Interface chemistry of a nanobody designed against a DUF1801 protein

The target is a DUF1801 domain-containing protein from an Acidimicrobiia bacterium, possibly just one domain of it: MTNNELIAELFDEHDPHVAGLARQVRNLMRDILPGCEERVYRGWHGIGYVHPDLGYLGGIFPRSDVVKLGFEHGEKLHDLHGRLERPGTRVAYMNFYSASDIDQDLIESFLAQLGAI

The starting binder is a nanobody: QVQLQESGGGLVQAGGSLRLSCAASGRRLVYFNMGWYRQAPGKERELVATILLDGSTNYADSVRGRFTIARDNAKNTVYLQMNSLNPEDTAVYYCNAERFDIRIVKTVDYWGQGTQVTVSS

The predicted pose of the binder on its target:
Amino acid sequence: MTNNELIAELFDEHDPHVAGLARQVRNLMRDILPGCEERVYRGWHGIGYVHPDLGYLGGIFPRSDVVKLGFEHGEKLHDLHGRLERPGTRVAYMNFYSASDIDQDLIESFLAQLGAI
Amino acid sequence: QVQLQESGGGLVQAGGSLRLSCAASGRRLVYFNMGWYRQAPGKERELVATILLDGSTNYADSVRGRFTIARDNAKNTVYLQMNSLNPEDTAVYYCNAERFDIRIVKTVDYWGQGTQVTVSS
Repeated sequence: MTNNELIAELFDEHDPHVAGLARQVRNLMRDILPGCEERVYRGWHGIGYVHPDLGYLGGIFPRSDVVKLGFEHGEKLHDLHGRLERPGTRVAYMNFYSASDIDQDLIESFLAQLGAI
Repeated sequence: QVQLQESGGGLVQAGGSLRLSCAASGRRLVYFNMGWYRQAPGKERELVATILLDGSTNYADSVRGRFTIARDNAKNTVYLQMNSLNPEDTAVYYCNAERFDIRIVKTVDYWGQGTQVTVSS
């Protein structure tokens, strides 16, 4: 089973709306991070992005009614618009309930900030 | 990927004021560190003012108290208000946008074409 098939299987365990939303976020992440490895994390029920030079950057974690995009070192991110959920750890999450929540420029800004640490 | 266009330059008498504008297309400027630089004939390009991602500003000593950098996110534009101009402010003024590019693991700069400011005595 290919990595793409494993990811598709993972996303399809969710409601079709969430699965579709997770695919949209994944397409965007692949476009922004073409050199990163996508790893399936069955225990965390998501996929992660590992940059060959920068290491683990974060991941996509579909849930029952939301897709979470996690950013490693989230405590160091400047969040001008208040879009990050910060659960008291180093990881921070953007939450997507619909396609209109997917802000490409903001995602790119957070990834650029991570790279600059 | 971002294109910057300066405007608002021109000829002004000493003691006068000008407001430079830097309009961007392609990307939202709110996610960049922005700056104004200037270059007089025969001199190196020098920093004039910056406004960082977090909104903090910095100014060259030669312009502090006279120049103000500001960002208008709705218009995707950065301004340089220049007051109490003197002939030593005569230069081409350049807008700069700066951000880390994760694809090449480097900070990259985008520059405008420049706008001439000439201050006569």

Both chains are numbered sequentially, with no antibody numbering scheme. The site centers on the target's last helix, where acidic Asp105 and Glu108 give way to small residues such as Ala112, Gly115 and Ala116. Beside it lie a loop carrying His78, Leu80 and His81, and a hydrophobic patch formed by Leu33, Leu54 and Leu111. The binder's CDR1 loop meets the start of the helix, CDR2 lies near His78 and Gln113, and CDR3 covers the far end and the patch.

Every structure and binding effect described here is calculated, and none is measured. Each candidate is compared with the parent sequence, meaning the best design up to that point.

Candidate 1. The edits are Tyr31 to Ala in CDR1 and Asp54 to Leu in CDR2. The tyrosine hydrogen-bonds to the target's His81 and rests against Asp105, Leu106 and Ser109, while the aspartate touches His78. The pair is predicted to be deleterious, and no reliable bound structure emerges. Alanine probably leaves the ring's space unfilled, though the loss of a polar neighbor for His78 may also count.

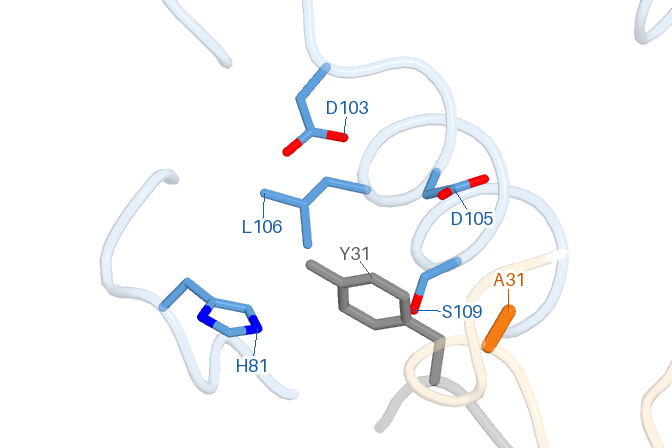
Tyr31 to Ala, with the old side chain gray, the new one orange, and target residues including His81, Leu106 and Ser109 blue. Only one of the repeated predictions is pictured each time, with dashes for its possible hydrogen bonds; the discussion ignores those that don't recur across predictions.

Candidate 2. In CDR1, the edits are Arg27 to Leu and Arg28 to Tyr. Both arginines form salt bridges with the target, the first to Asp105 and Glu108, the second to Asp103 and Asp105. The calculation favors this candidate, which becomes the parent sequence. Leu27 only grazes Asp105, but Tyr28 lies against His81, Asp105 and Leu106 and hydrogen-bonds to Asp103. Binder Val30 now reaches Leu80, and Tyr31 gains hydrogen bonds to the backbone of Leu80 and His81, although the Tyr31 contact with Asp105 and the Asp54 contact with His78 disappear. Ring packing may be worth more here than salt bridges weakened by surrounding water.

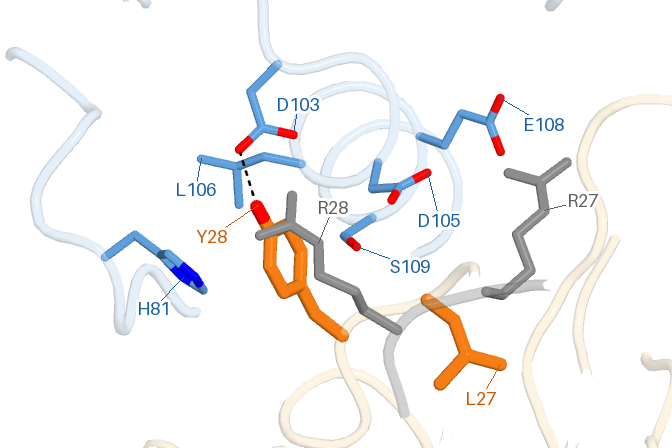
Arg27 to Leu and Arg28 to Tyr, near target His81, Asp103, Asp105, Leu106 and Glu108.

Candidate 3. Two CDR1 edits come together, Tyr28 to Arg and Phe32 to Tyr. Tyr28 spans the target's His81, Asp103, Asp105 and Leu106, whereas Phe32 has no lasting contact. This combination is disfavored by the calculation, which cannot place it with confidence. That fits a preference for a ring at position 28, but the added hydroxyl at 32 could also be responsible.

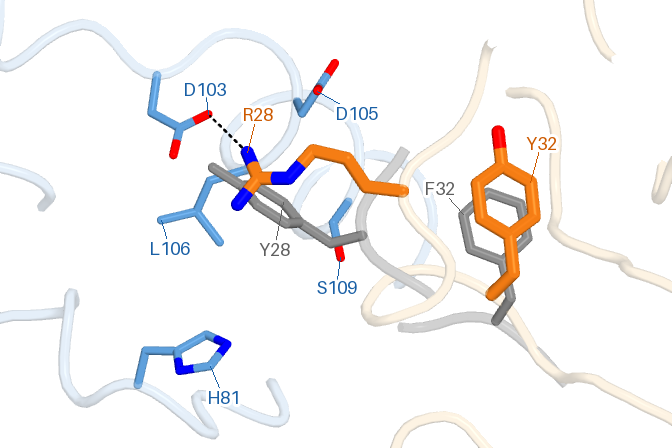
Tyr28 to Arg and Phe32 to Tyr, with target His81, Asp103, Asp105 and Leu106.

Candidate 4. This candidate takes Tyr28 to Phe and Leu29 to Ile. The first edit removes the hydroxyl from the ring that hydrogen-bonds to target Asp103, and the second alters a CDR1 residue with no stable contact. The result is predicted to be beneficial, so both edits pass into the parent sequence. Phe28 touches only Asp105, and Ile29 makes no steady contact. Binder Tyr31 regains Asp105 and Asp54 regains His78, while the Val30 contact and Tyr31's hydrogen bonds to the target backbone are lost. These contacts do not explain the gain, but the hydroxyl appears dispensable.

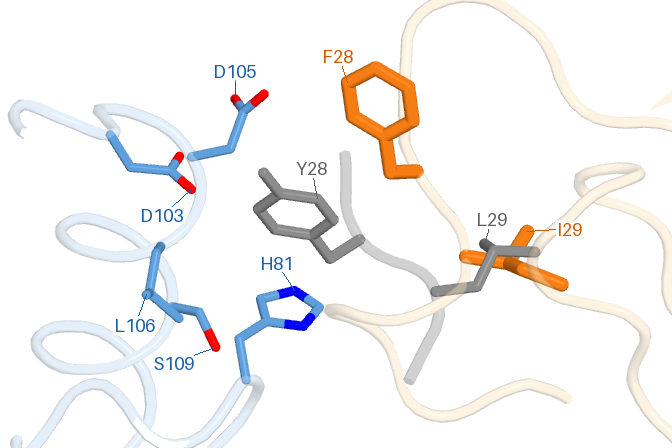
Tyr28 to Phe and Leu29 to Ile, beside target His81, Asp103, Asp105 and Leu106.

Candidate 5. The CDR3 edits are Arg99 to Tyr and Val105 to Ala. The arginine forms a salt bridge with target Glu108, and the valine brushes His51. The calculation strongly disfavors the pair and finds no convincing binding mode. A rigid, neutral ring may fit poorly where a flexible cation lies along an acidic helix, although the valine could matter for loop shape.

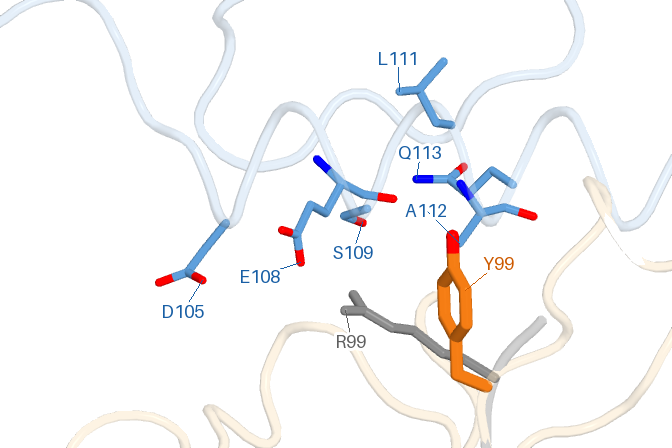
Arg99 to Tyr, overlaid on the parent's pose, with target Glu108, Ser109 and Ala112.

Candidate 6. In CDR2, the edits are Leu52 to Asn and Leu53 to Val. Leu52 has no persistent partner, while Leu53 sits against the target's Leu80 and Gln113. The predicted effect is strongly deleterious, with no dependable placement. Valine may be too short to reach those partners, or a polar residue at 52 may unsettle the loop.

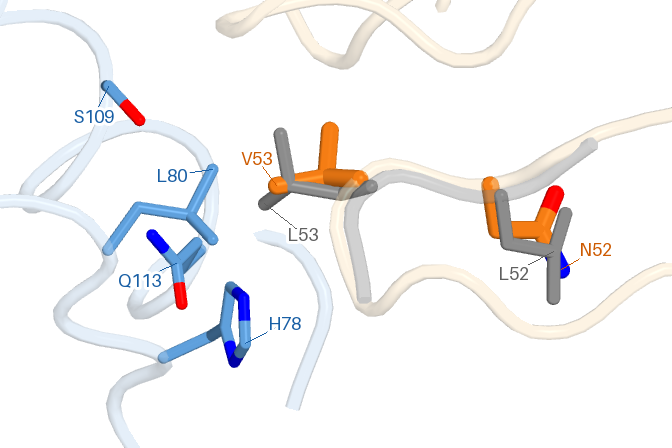
Leu52 to Asn and Leu53 to Val, near target His78, Leu80 and Gln113.

Candidate 7. The edits are Leu27 to Arg in CDR1 and Glu98 to Gln in CDR3. Neither old residue holds a steady contact with the target. This candidate is favored by the calculation and becomes the parent sequence. Arg27 forms salt bridges with Asp103 and Asp105, and binder Phe28 extends its contacts to His81, Asp103 and Leu106, while Tyr31 loses Asp105. CDR1 now offers both a charge and a ring, which plausibly suits this partly acidic, partly nonpolar surface. Gln98 has no stable partner, but removing a negative charge near an acidic target could also help.

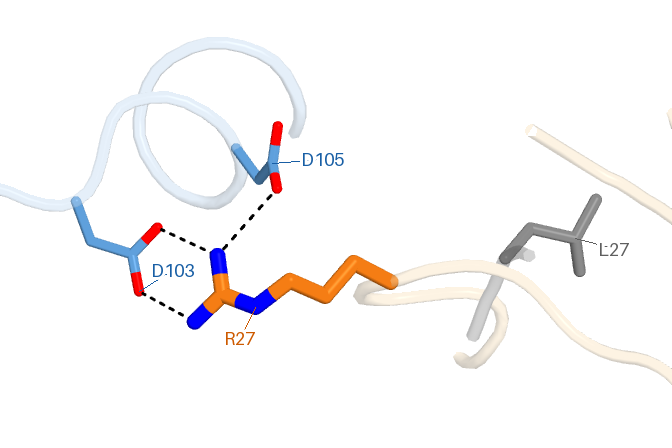
Leu27 to Arg, with the earlier binder overlaid on the new pose, beside target Asp103 and Asp105.

Candidate 8. Within CDR1, the edits are Arg27 to Lys and Tyr31 to Arg. Arg27 pairs with target Asp103 and Asp105. In this parent, Tyr31 nestles among Leu80, His81, Leu106, Ser109 and Phe110, hydrogen-bonding to the backbone of the first two and to the His81 side chain. The candidate is predicted to be strongly deleterious and yields no trustworthy complex. Since lysine preserves the charge at 27, the likelier cause is a charged group in the tyrosine's largely nonpolar pocket.

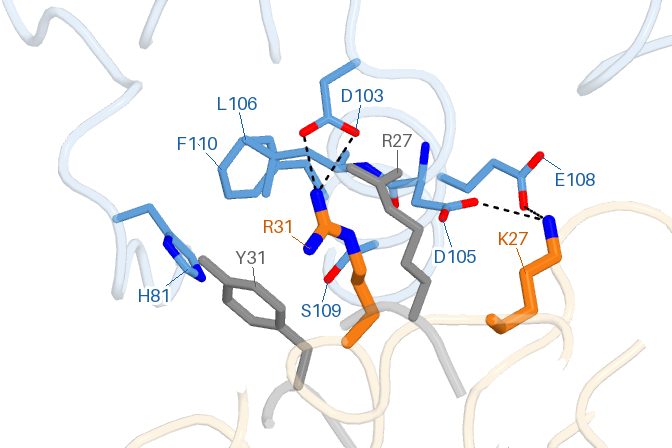
Arg27 to Lys and Tyr31 to Arg, with target His81, Asp103, Asp105, Leu106 and Phe110.

Candidate 9. Here the edits are Tyr31 to Leu and Arg99 to Val. The tyrosine occupies the pocket beside target His81, and the arginine now rests on Ala112. The calculation disfavors this pair by a wide margin. The binder shifts, and neither new residue keeps a steady contact. Its Val30, Leu53 and Asp54 lose Leu80, Gln113 and His78, respectively, while Phe100 picks up Ala112. Hydrophobicity alone may be insufficient at 31, though the shorter side chain at 99 could share the blame.

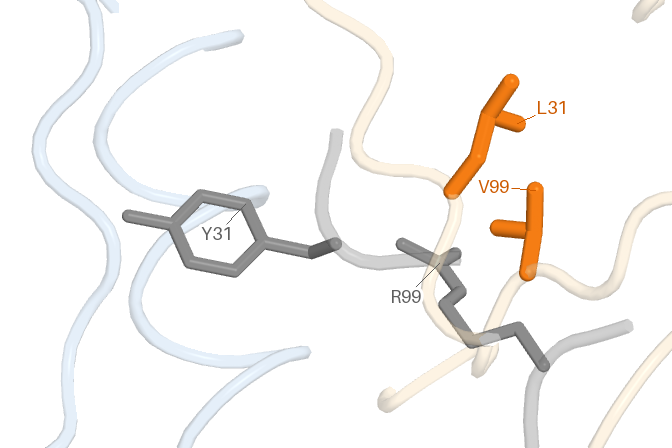
Tyr31 to Leu and Arg99 to Val, with the earlier binder overlaid on the new pose.

Candidate 10. The CDR3 edits are Phe100 to Tyr and Ile102 to Lys. The phenylalanine lies over target Gly115 and Ala116, and the isoleucine sits among Leu33, Leu54 and Leu111. A large deleterious effect is predicted, and the binder's position becomes uncertain. Burying a charge among leucines is the probable cost, so this says little about tyrosine at 100.

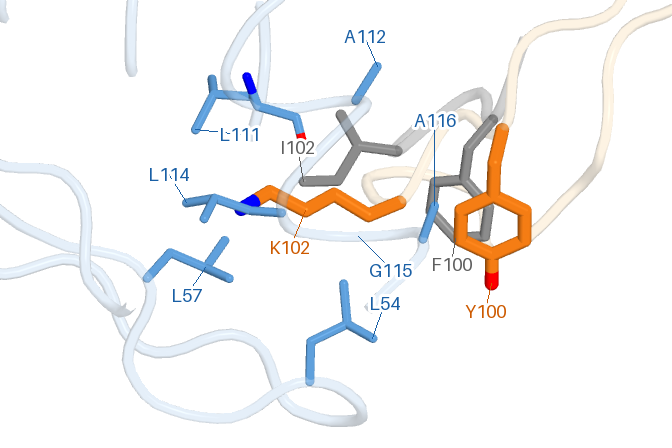
Phe100 to Tyr and Ile102 to Lys, overlaid on the parent's pose, with target Leu54, Leu111, Gly115 and Ala116.

Candidate 11. The edits Arg27 to Tyr and Arg99 to Ala replace the partner of target Asp103 and Asp105 and the residue resting on Ala112. The calculation comes out heavily against them, with no well-defined complex. Removing two positive charges probably weakens attraction to the acidic helix.

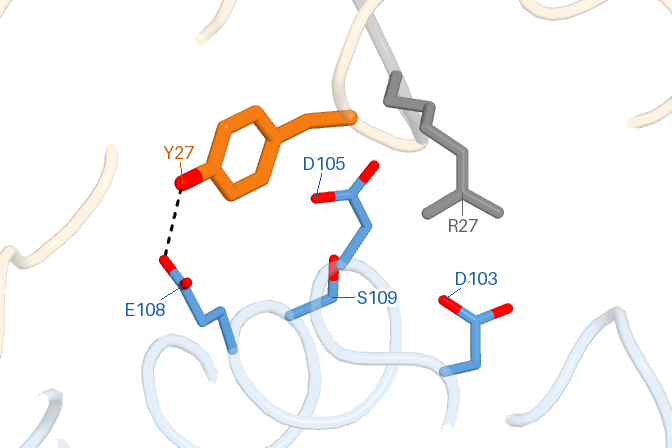
Arg27 to Tyr, near target Asp103, Asp105 and Glu108.

Candidate 12. This candidate combines Tyr31 to Lys with Phe100 to Leu, replacing the rings beside target His81 and over Gly115 and Ala116. It is strongly disfavored by the calculation and cannot be placed reliably. Lysine likely fits the pocket poorly, and leucine may cover the flat helix surface less well than a ring.

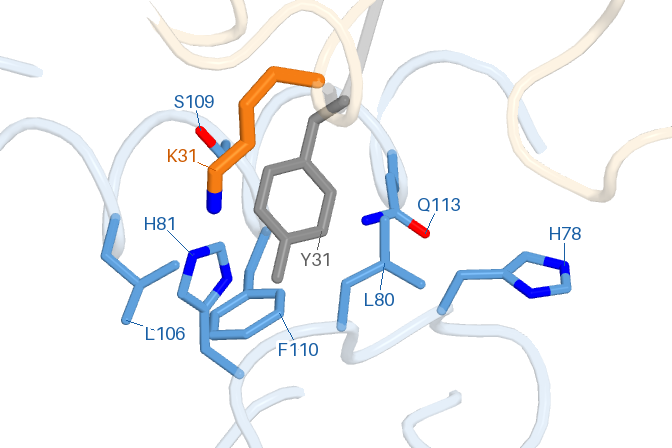
Tyr31 to Lys, overlaid on the parent's pose, among target Leu80, His81, Leu106 and Phe110.

Candidate 13. In CDR2, the edits are Leu53 to His and Asp54 to Leu. Both old residues touch target His78, and the leucine also meets Gln113. The pair is predicted to be highly deleterious, with no credible binding mode. The site may prefer nonpolar bulk at 53 and a small polar residue at 54, an arrangement these edits reverse.

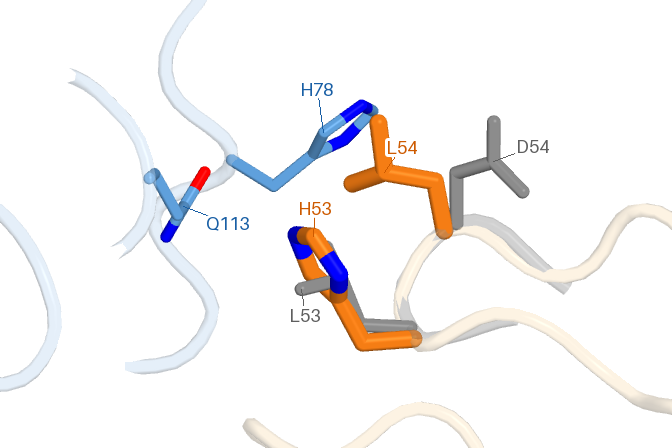
Leu53 to His and Asp54 to Leu, overlaid on the parent's pose, with target His78 and Gln113.

Candidate 14. The edits are Tyr31 to Glu and Ile102 to Ser, affecting the residues in the target's His81 pocket and leucine patch. The calculation sharply disfavors the candidate and settles on no dependable structure. Both edits trade nonpolar surface for polar groups, which are probably costly to bury here.

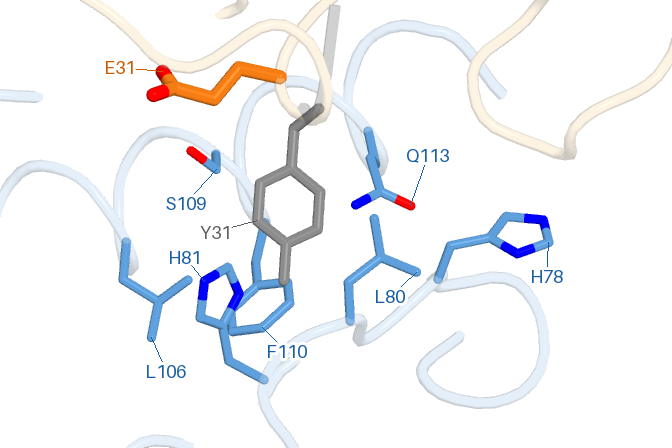
Tyr31 to Glu, overlaid on the parent's pose, among target Leu80, His81, Leu106 and Phe110.

Candidate 15. Arg27 to Val accompanies Arg99 to Asn. The old residues contact the target's Asp103 and Asp105, and its Ala112, respectively. The prediction is strongly deleterious, and no bound arrangement is well supported. As in candidate 11, losing both charges is a plausible cause.

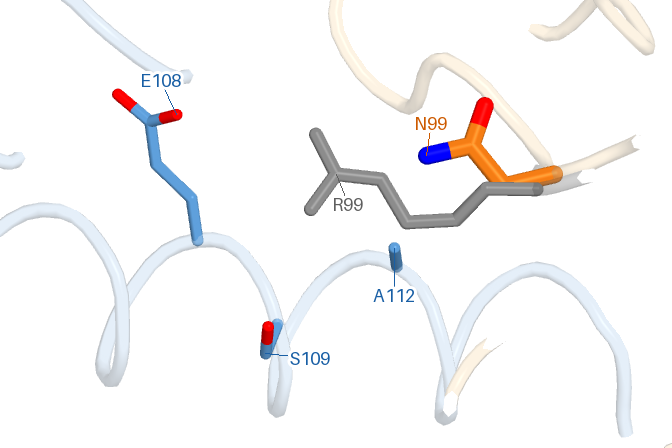
Arg99 to Asn, beside target Glu108, Ser109 and Ala112.

Candidate 16. The edits are Arg27 to Ser and Ile102 to Val. The arginine bridges target Asp103 and Asp105, and the isoleucine touches Leu33, Leu54 and Leu111. This pair is strongly disfavored by the calculation. Ser27 makes just a hydrogen bond to Asp105. Val102 gains a backbone hydrogen bond to His51 and keeps Leu33 and Leu54, but misses Leu111. Binder Phe100 gains Leu54, while Phe28 loses Asp103 and Leu106 and Tyr31 stops packing against Leu80. The lost charge and looser packing may both contribute.

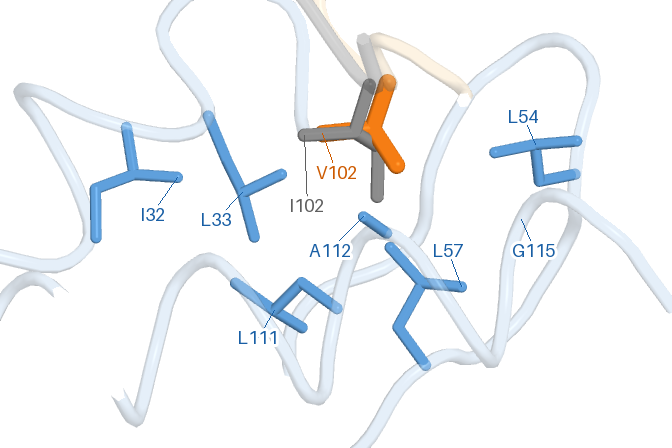
Ile102 to Val, among target Leu33, Leu54 and Leu111.

The best design overall is candidate 7: QVQLQESGGGLVQAGGSLRLSCAASGRFIVYFNMGWYRQAPGKERELVATILLDGSTNYADSVRGRFTIARDNAKNTVYLQMNSLNPEDTAVYYCNAQRFDIRIVKTVDYWGQGTQVTVSS

Its net edits are Arg28 to Phe, Leu29 to Ile and Glu98 to Gln. It is predicted to be far better than the starting binder, with moderate confidence in the modelled interface.

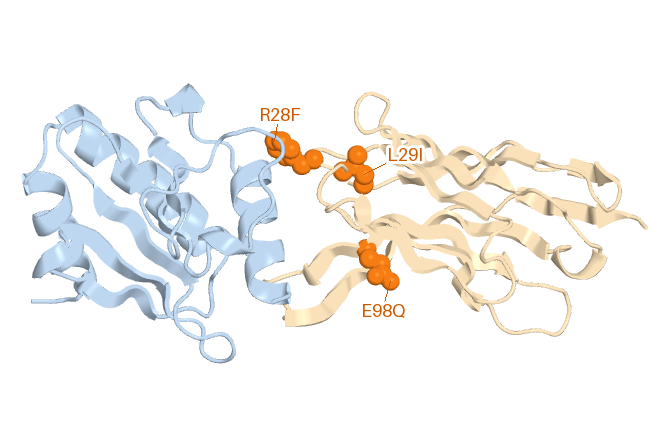
The final complex, with the target pale blue, the binder pale orange, and side chains that differ from the start as orange spheres.

Because edits always come in pairs, preferences at single positions remain inferences. In CDR1, the predictions favor arginine at 27 facing target Asp103 and Asp105, an aromatic ring at 28 against His81 and Leu106, and tyrosine at 31 to supply both packing and hydrogen bonds. In CDR2, they favor keeping Leu53 and Asp54 beside target His78.

In CDR3, they favor Arg99 along the helix, Phe100 over target Gly115 and Ala116, and Ile102 in the leucine patch. Binder Arg103, never edited, adds salt bridges to target Asp31 and Glu108. The predictions argue against placing charges in the nonpolar sites at 31 and 102, shrinking the side chains that fill them, or removing the arginines at 27 and 99 together.